# Swapping antibody residues against the molybdopterin synthase sulfur carrier subunit

The surface covered by this binder, on the molybdopterin synthase sulfur carrier subunit, consists mainly of two helical stretches and the loop between them. It is largely polar, with several glutamates, a lysine and a histidine among a few hydrophobic side chains.

Target sequence: MIKVLFFAQTRELVGVDSVDVEANFDTVESLRAHLAEQEGKWSLALEAGKLLAAVNQSIVPLETTLQDGDEVAFFPPVTGG

The binder is an antibody Fv, made of heavy-chain and light-chain variable domains.

Starting design: VH: QVQLTESGPGLVAPSQSLSITCTVSGFSLTNYSVHWVRQPPGKGLEWLVVIKIDGDEYYNSALKSRLSISKDNSKSQVFLKMNSLQTDDTAMYYCARGKLMDYWGQGTTLTVSS VL: DIELTQSPATLSVTPGDSVSLSCRASQSIDTDLHWYQQKSHESPRLLIKYASTLHSGIPSRFSGSGSGTDFTLSINSVETEDFGMYFCQQVDDYPRTFGGGTKLEIK

The two are predicted to dock like this:
């Protein structure tokens, strides 16, 4: 399982703090694209190019590979603390 | 590069069935829905159907009894079928990617004529 | 189904004019509205998503506004490449629906 966390404006737009997903994603980018297809404002919240991601509390490029048990966070670039 | 390409029969007689294929590349059908939209000559856009990544299908209310959609993720193909064609089904048929419909194919023309 | 009414049907302008296109929904759709451009013999092109967010690669002379039932696409200083059809689409509910379109043409 991969735990996905949302912070700041990203959390406000998706309307949840976190989701758990199966570890079926090769990269952070594949996870982002999959989640962005959900109903509501997910495609706006998770738009590539203005989104930062962290894996296990380290900010990483979207091309970063994922492993089972990883924790992924999505947030906007100017997160207030 | 993201690409969608429609292919279909071109000319069909009334009462026959339409089968059109959307072949995609540059993205996975496990991560993006695909929509079908048609446009009669000189007229506006009419949304037809979507197949979502979870397999849910939603149809145009007026055409639901005549439409079906399916996909083959391994072949990167989405299939549109429409039964009982009439002359007013003559249109350009497009497929488009995802909730945003941010990428469209070039379209394929269907003419329904005796 | 949610109906979208676009007005005017045709808008004749000179390059350099600024224009506004209207889209009205039959019920509140919050900001769940996209705008598309279609030039002659081309596929539609996404311009504005979720009422006001400019899509990547679209010139900044395009902007969108509105929420609820009344939406506006604005073009500041129309260029010759902007002539064509403009469609709004609601993404609030299924079935998805398009407006009837506005034709932007040279005066």

Residues are numbered sequentially along each chain, not by an antibody convention. All structures and binding effects here are computed predictions, and none has been measured. Each mutant is built on the running best, initially the starting design.

## Heavy-chain L100E

Carrying heavy-chain L100E, the binder is predicted to bind better than the starting design. The leucine version cannot be placed reliably on the target, whereas the new CDR-H3 glutamate rests against target S43 and hydrogen-bonds to it. Leucine's side chain cannot form that bond, so a polar partner probably helps settle the complex. This mutant becomes the running best.

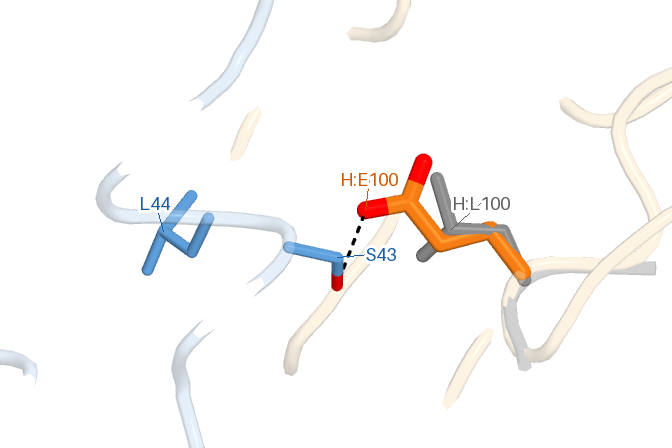
Heavy-chain L100E, with the old side chain in gray, the new one in orange, and target S43 and L44 in blue. Here and below, any dashes link polar atoms that lie close in one sampled model; the description keeps to bonds found in a majority of the models.

## Heavy-chain N31T

Relative to the running best, heavy-chain N31T makes a far poorer predicted binder. The CDR-H1 asparagine lies against target A33 and H34, and with threonine no dependable complex emerges. Threonine branches at its beta carbon, next to the backbone, which may fit poorly against this helix. The asparagine stays.

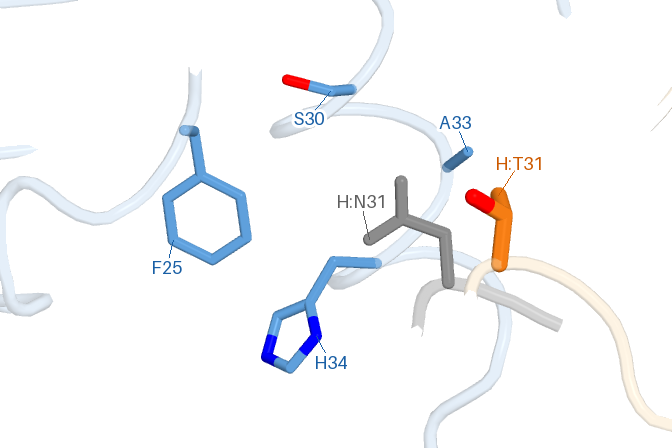
Heavy-chain N31T beside target F25, S30, A33 and H34.

## Heavy-chain N31I

Following heavy-chain N31I, predicted binding is sharply reduced. The asparagine's fit against target A33 and H34 again gives way to an uncertain placement. Isoleucine is hydrophobic and threonine polar, but both are beta-branched, which suggests a problem of shape. The swap is dropped.

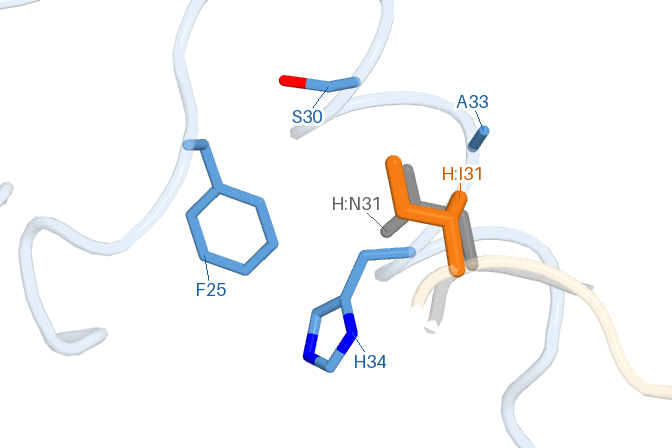
Heavy-chain N31I beside target F25, S30, A33 and H34.

## Heavy-chain S33T and light-chain S56L

The sequence containing heavy-chain S33T and light-chain S56L is expected to bind more loosely. Threonine preserves both the backbone and side-chain hydrogen bonds to target E37. In CDR-L2, serine only grazes target E47, and leucine merely brushes target E47 and K50.

Nearby, heavy-chain T30 loses its backbone hydrogen bond to target H34, and heavy-chain I53 loses its packing against target E37. Threonine's extra methyl might disturb these neighbors, but the swaps are not tested separately. Neither is kept.

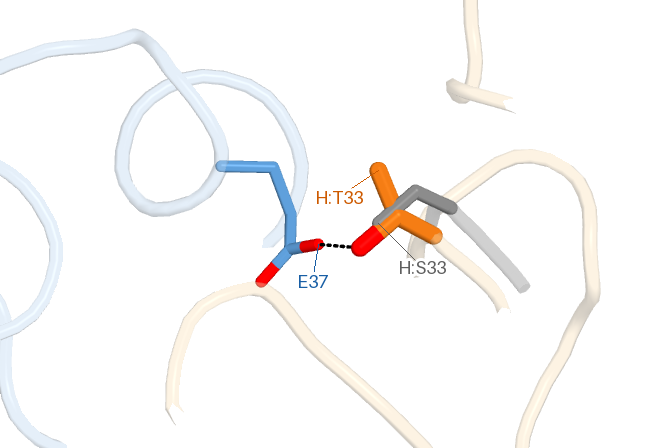
Heavy-chain S33T beside target E37.

## Light-chain D32M and Y94F

Together, light-chain D32M and Y94F help predicted binding. In CDR-L1, a salt bridge to target K41 gives way to methionine lying against target G40 and K41. In CDR-L3, tyrosine's hydrogen bond to target E39 becomes phenylalanine packing on the same residue. Heavy-chain K99 also loses its packing against target E37 and its bond to the backbone of target Q38.

Lysine and glutamate have hydrocarbon stems, and covering these may be worth more than polar bonds that compete with water. Neither swap can take sole credit, and both enter the running best.

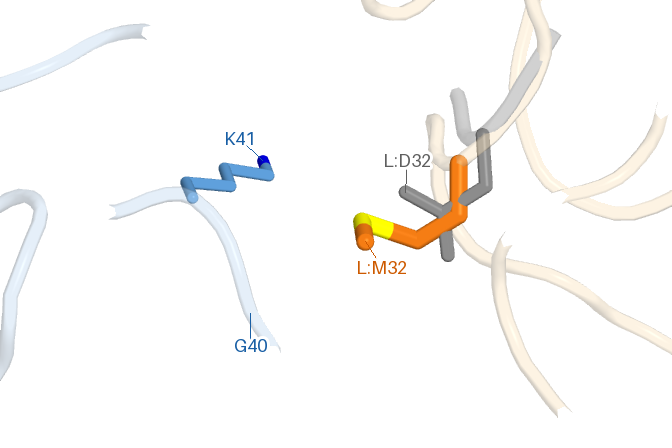
Light-chain D32M beside target G40 and K41.

## Heavy-chain I53R and light-chain V91G

Modelled binding after heavy-chain I53R and light-chain V91G is weaker. In CDR-H2, arginine retains isoleucine's packing against target H34 and E37 and adds a hydrogen bond to that histidine's backbone. Light-chain position 91 only skims target E39 either way, while heavy-chain K99 gains packing against target E37 and Q38.

These added contacts do not explain the decline. Immobilizing a long arginine, or loosening CDR-L3 with glycine, could carry a cost. Both swaps are discarded.

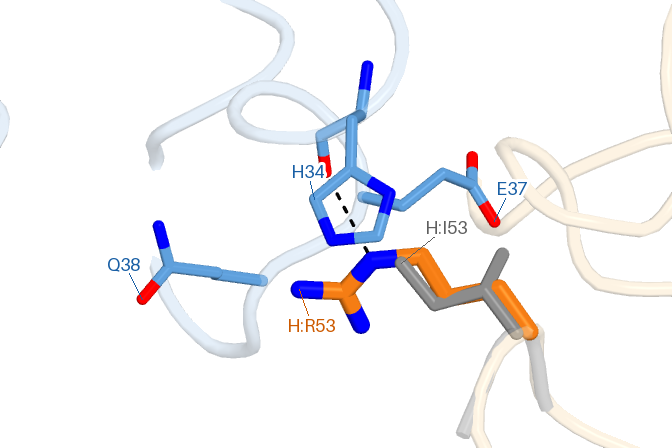
Heavy-chain I53R beside target H34, E37 and Q38.

## Light-chain Y50R

Carrying light-chain Y50R, the binder is predicted to bind far worse than the running best. This CDR-L2 tyrosine lies against target K41 and L44 and hydrogen-bonds to target S43. With arginine, the binding arrangement becomes uncertain. A likely cause is the loss of a ring that offers both a broad face and a polar tip. Tyrosine stays.

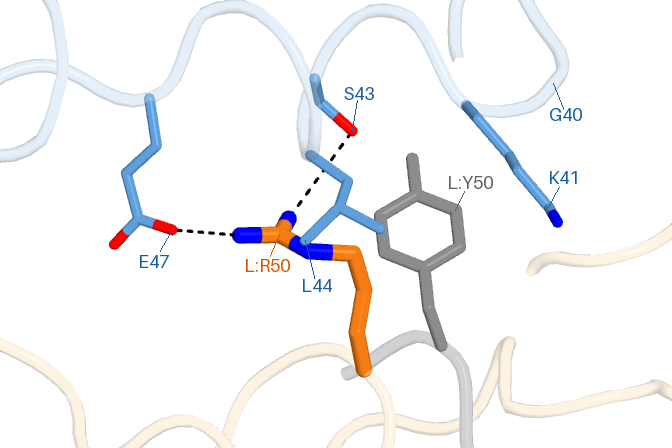
Light-chain Y50R beside target G40, K41, S43, L44 and E47.

## Heavy-chain N31I and I53T

Relative to the running best, heavy-chain N31I with I53T gives a poorer predicted binder. The asparagine now hydrogen-bonds to target H34 as well as packing there. Isoleucine covers target S30, A33 and H34 but forfeits that bond, and heavy-chain T30 loses its own to the same histidine.

At heavy-chain position 53, packing against target H34 and E37 dwindles to a glancing touch on the histidine. A new bond from light-chain Y50 to the backbone of target G40 apparently cannot compensate. The pair is dropped.

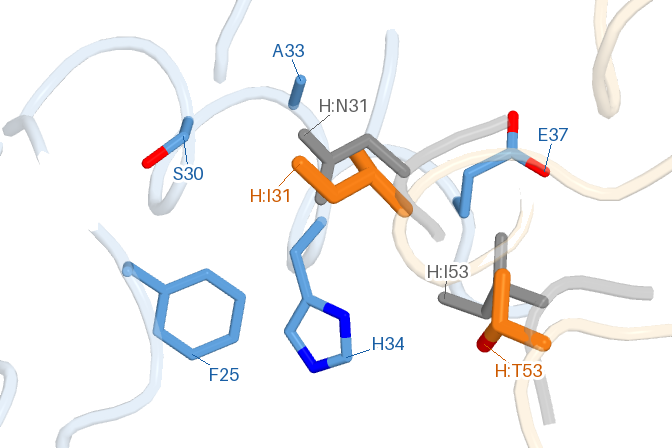
Heavy-chain N31I and I53T beside target F25, S30, A33, H34 and E37.

## Light-chain F94N

Following light-chain F94N, computed binding is reduced. Phenylalanine leans on target E39, whereas asparagine finds no lasting partner. The smaller side chain probably lacks the reach and surface of the ring, so phenylalanine remains.

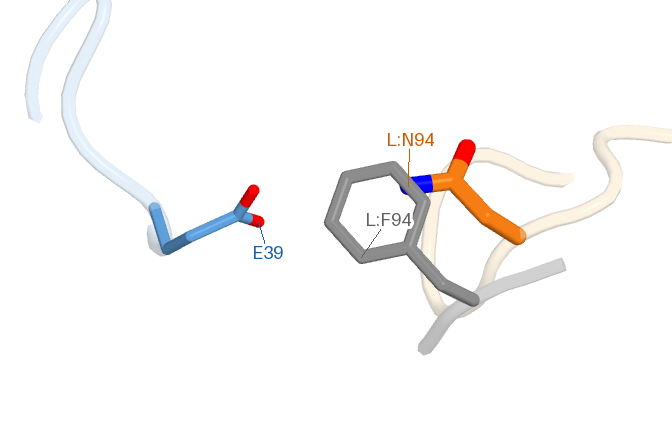
Light-chain F94N beside target E39.

## Heavy-chain N31I on the current running best

The sequence containing heavy-chain N31I alone is predicted to bind much more loosely. Isoleucine touches target S30 and H34, giving up asparagine's hydrogen bond to the histidine and its contact with target A33. Also lost are heavy-chain T30's backbone bond to target H34, heavy-chain I53's packing on target E37, and light-chain M32's on target K41. A local misfit seems to spread across the interface, and the swap is rejected.

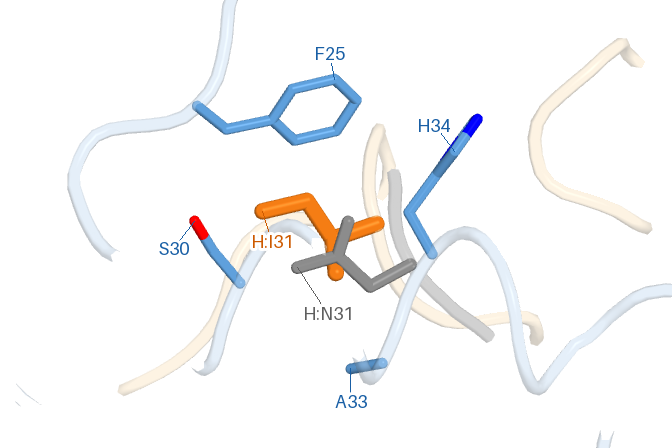
Heavy-chain N31I with target F25, S30, A33 and H34.

## Heavy-chain K99H

The heavy-chain K99H swap helps predicted binding. The CDR-H3 lysine packs against target E39, forms a salt bridge with it, and hydrogen-bonds to the backbone of target G40. Histidine keeps only the position's backbone hydrogen bond to target E37, while light-chain Y50 picks up a bond to the backbone of target G40.

The contacts alone do not explain the gain. Perhaps shielding lysine's charge from water costs more than its bonds repay. Histidine joins the running best.

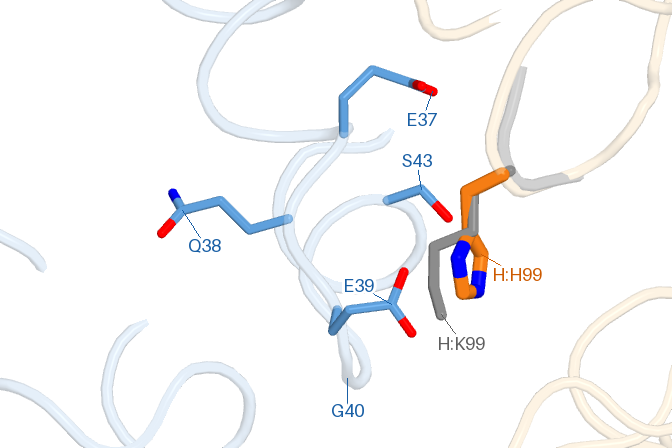
Heavy-chain K99H beside target E37, Q38, E39, G40 and S43.

## Heavy-chain N31T and light-chain Y50S

Expected binding after heavy-chain N31T and light-chain Y50S is far weaker. Threonine leaves asparagine's partner, target H34, for target S30 and A33. Serine hydrogen-bonds to target E47 but replaces none of tyrosine's contacts with target G40, K41, S43 and L44.

Heavy-chain E100 also loses target S43, while new bonds appear, including one from light-chain T53 to target E47. The binder seems to shift, and either swap could contribute. Neither is carried forward.

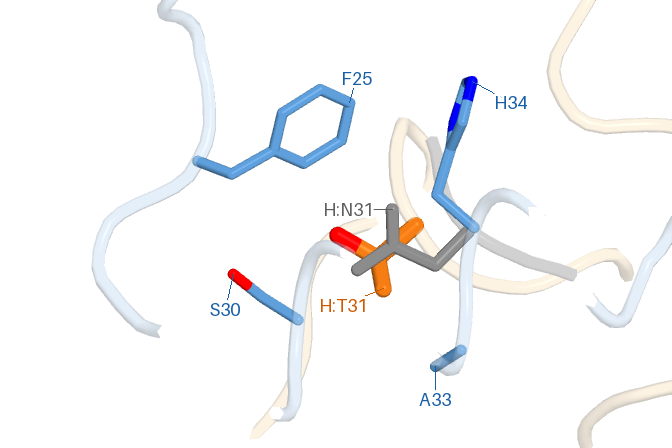
Heavy-chain N31T with target F25, S30, A33 and H34.

## Heavy-chain G98N and E100Q

Carrying heavy-chain G98N and E100Q, the binder is modelled to bind far worse. Asparagine, like glycine, hardly reaches target E37, and glutamine preserves glutamate's contacts with target S43. The losses lie in CDR-H1, where heavy-chain T30 and N31 release target H34 and the latter meets target A33 instead. Replacing glycine may strain the loops, although the pairing leaves the cause unresolved. Both swaps are dropped.

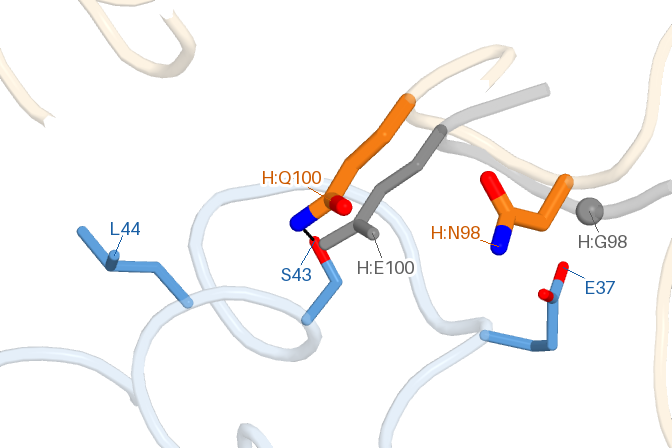
Heavy-chain E100Q and G98N beside target E37, S43 and L44.

## Light-chain D30F

Relative to the running best, light-chain D30F makes a much poorer predicted binder. Aspartate's salt bridge to target K41 is replaced by ring packing against target K41 and L44. The heavy chain gains some contacts, but its Y32 loses target E37 and its E100 loses target S43. The salt bridge may help align the whole binder, or the ring may be too bulky. Aspartate stays.

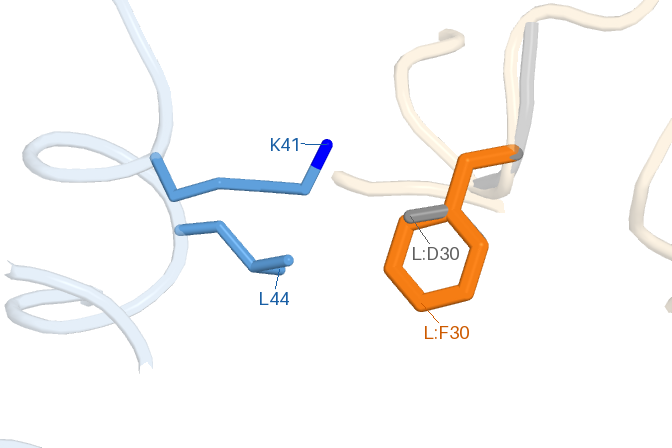
Light-chain D30F beside target K41 and L44, with the old binder laid onto the new pose.

## Heavy-chain E100N

Following heavy-chain E100N, predicted binding is essentially unaltered. Asparagine keeps the hydrogen bond to target S43 without glutamate's packing. Heavy-chain H99 gains packing on target E39, while heavy-chain N31 loses it on target H34. A negative charge therefore seems unnecessary at this position. With no clear gain, the running best stands.

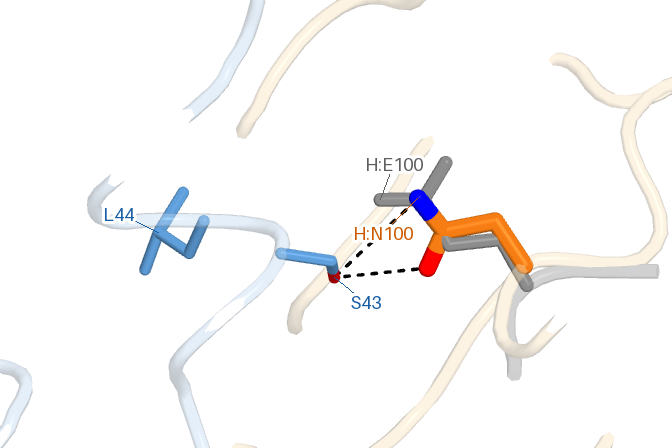
Heavy-chain E100N beside target S43 and L44.

## Heavy-chain K99H and L100E with light-chain D32M and Y94F

The overall best carries these four swaps. It has a confidently modelled interface and is predicted to bind far better than the starting design.

Final design: VH: QVQLTESGPGLVAPSQSLSITCTVSGFSLTNYSVHWVRQPPGKGLEWLVVIKIDGDEYYNSALKSRLSISKDNSKSQVFLKMNSLQTDDTAMYYCARGHEMDYWGQGTTLTVSS VL: DIELTQSPATLSVTPGDSVSLSCRASQSIDTMLHWYQQKSHESPRLLIKYASTLHSGIPSRFSGSGSGTDFTLSINSVETEDFGMYFCQQVDDFPRTFGGGTKLEIK

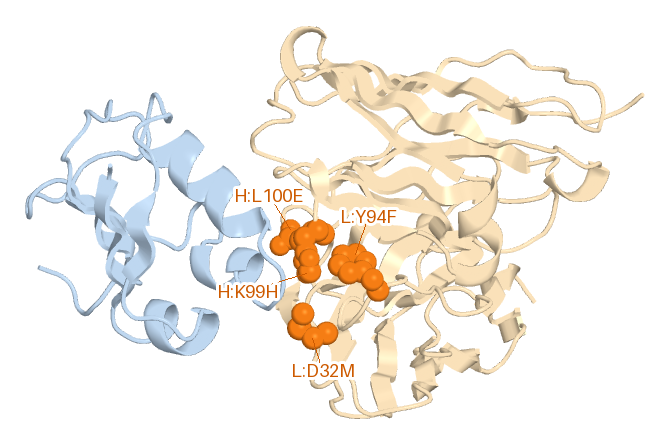
The whole final complex, with the target in pale blue, the binder in pale orange, and side chains that differ from the start as orange spheres.

## What this target wants

Along the helix bearing target H34 and E37, heavy-chain residues 30 to 33 and I53 carry the interface. The predictions favor asparagine at heavy-chain 31 over beta-branched residues. From paired swaps only, they also support keeping heavy-chain S33, I53 and G98. Opposite target S43, they favor a hydrogen-bonding glutamate or asparagine at heavy-chain 100.

Around target K41 and L44, they favor an acid at light-chain 30 and tyrosine at light-chain 50. Methionine at light-chain 32 and phenylalanine at light-chain 94 are favored as a pair, and asparagine at the latter is best avoided. Target E39 has salt bridges from heavy-chain K52 and light-chain R96, and histidine is preferred to another lysine at heavy-chain 99. Overall, the predictions favor holding both helical stretches and their connecting loop at once, and disfavor new contacts that come at the cost of that fit.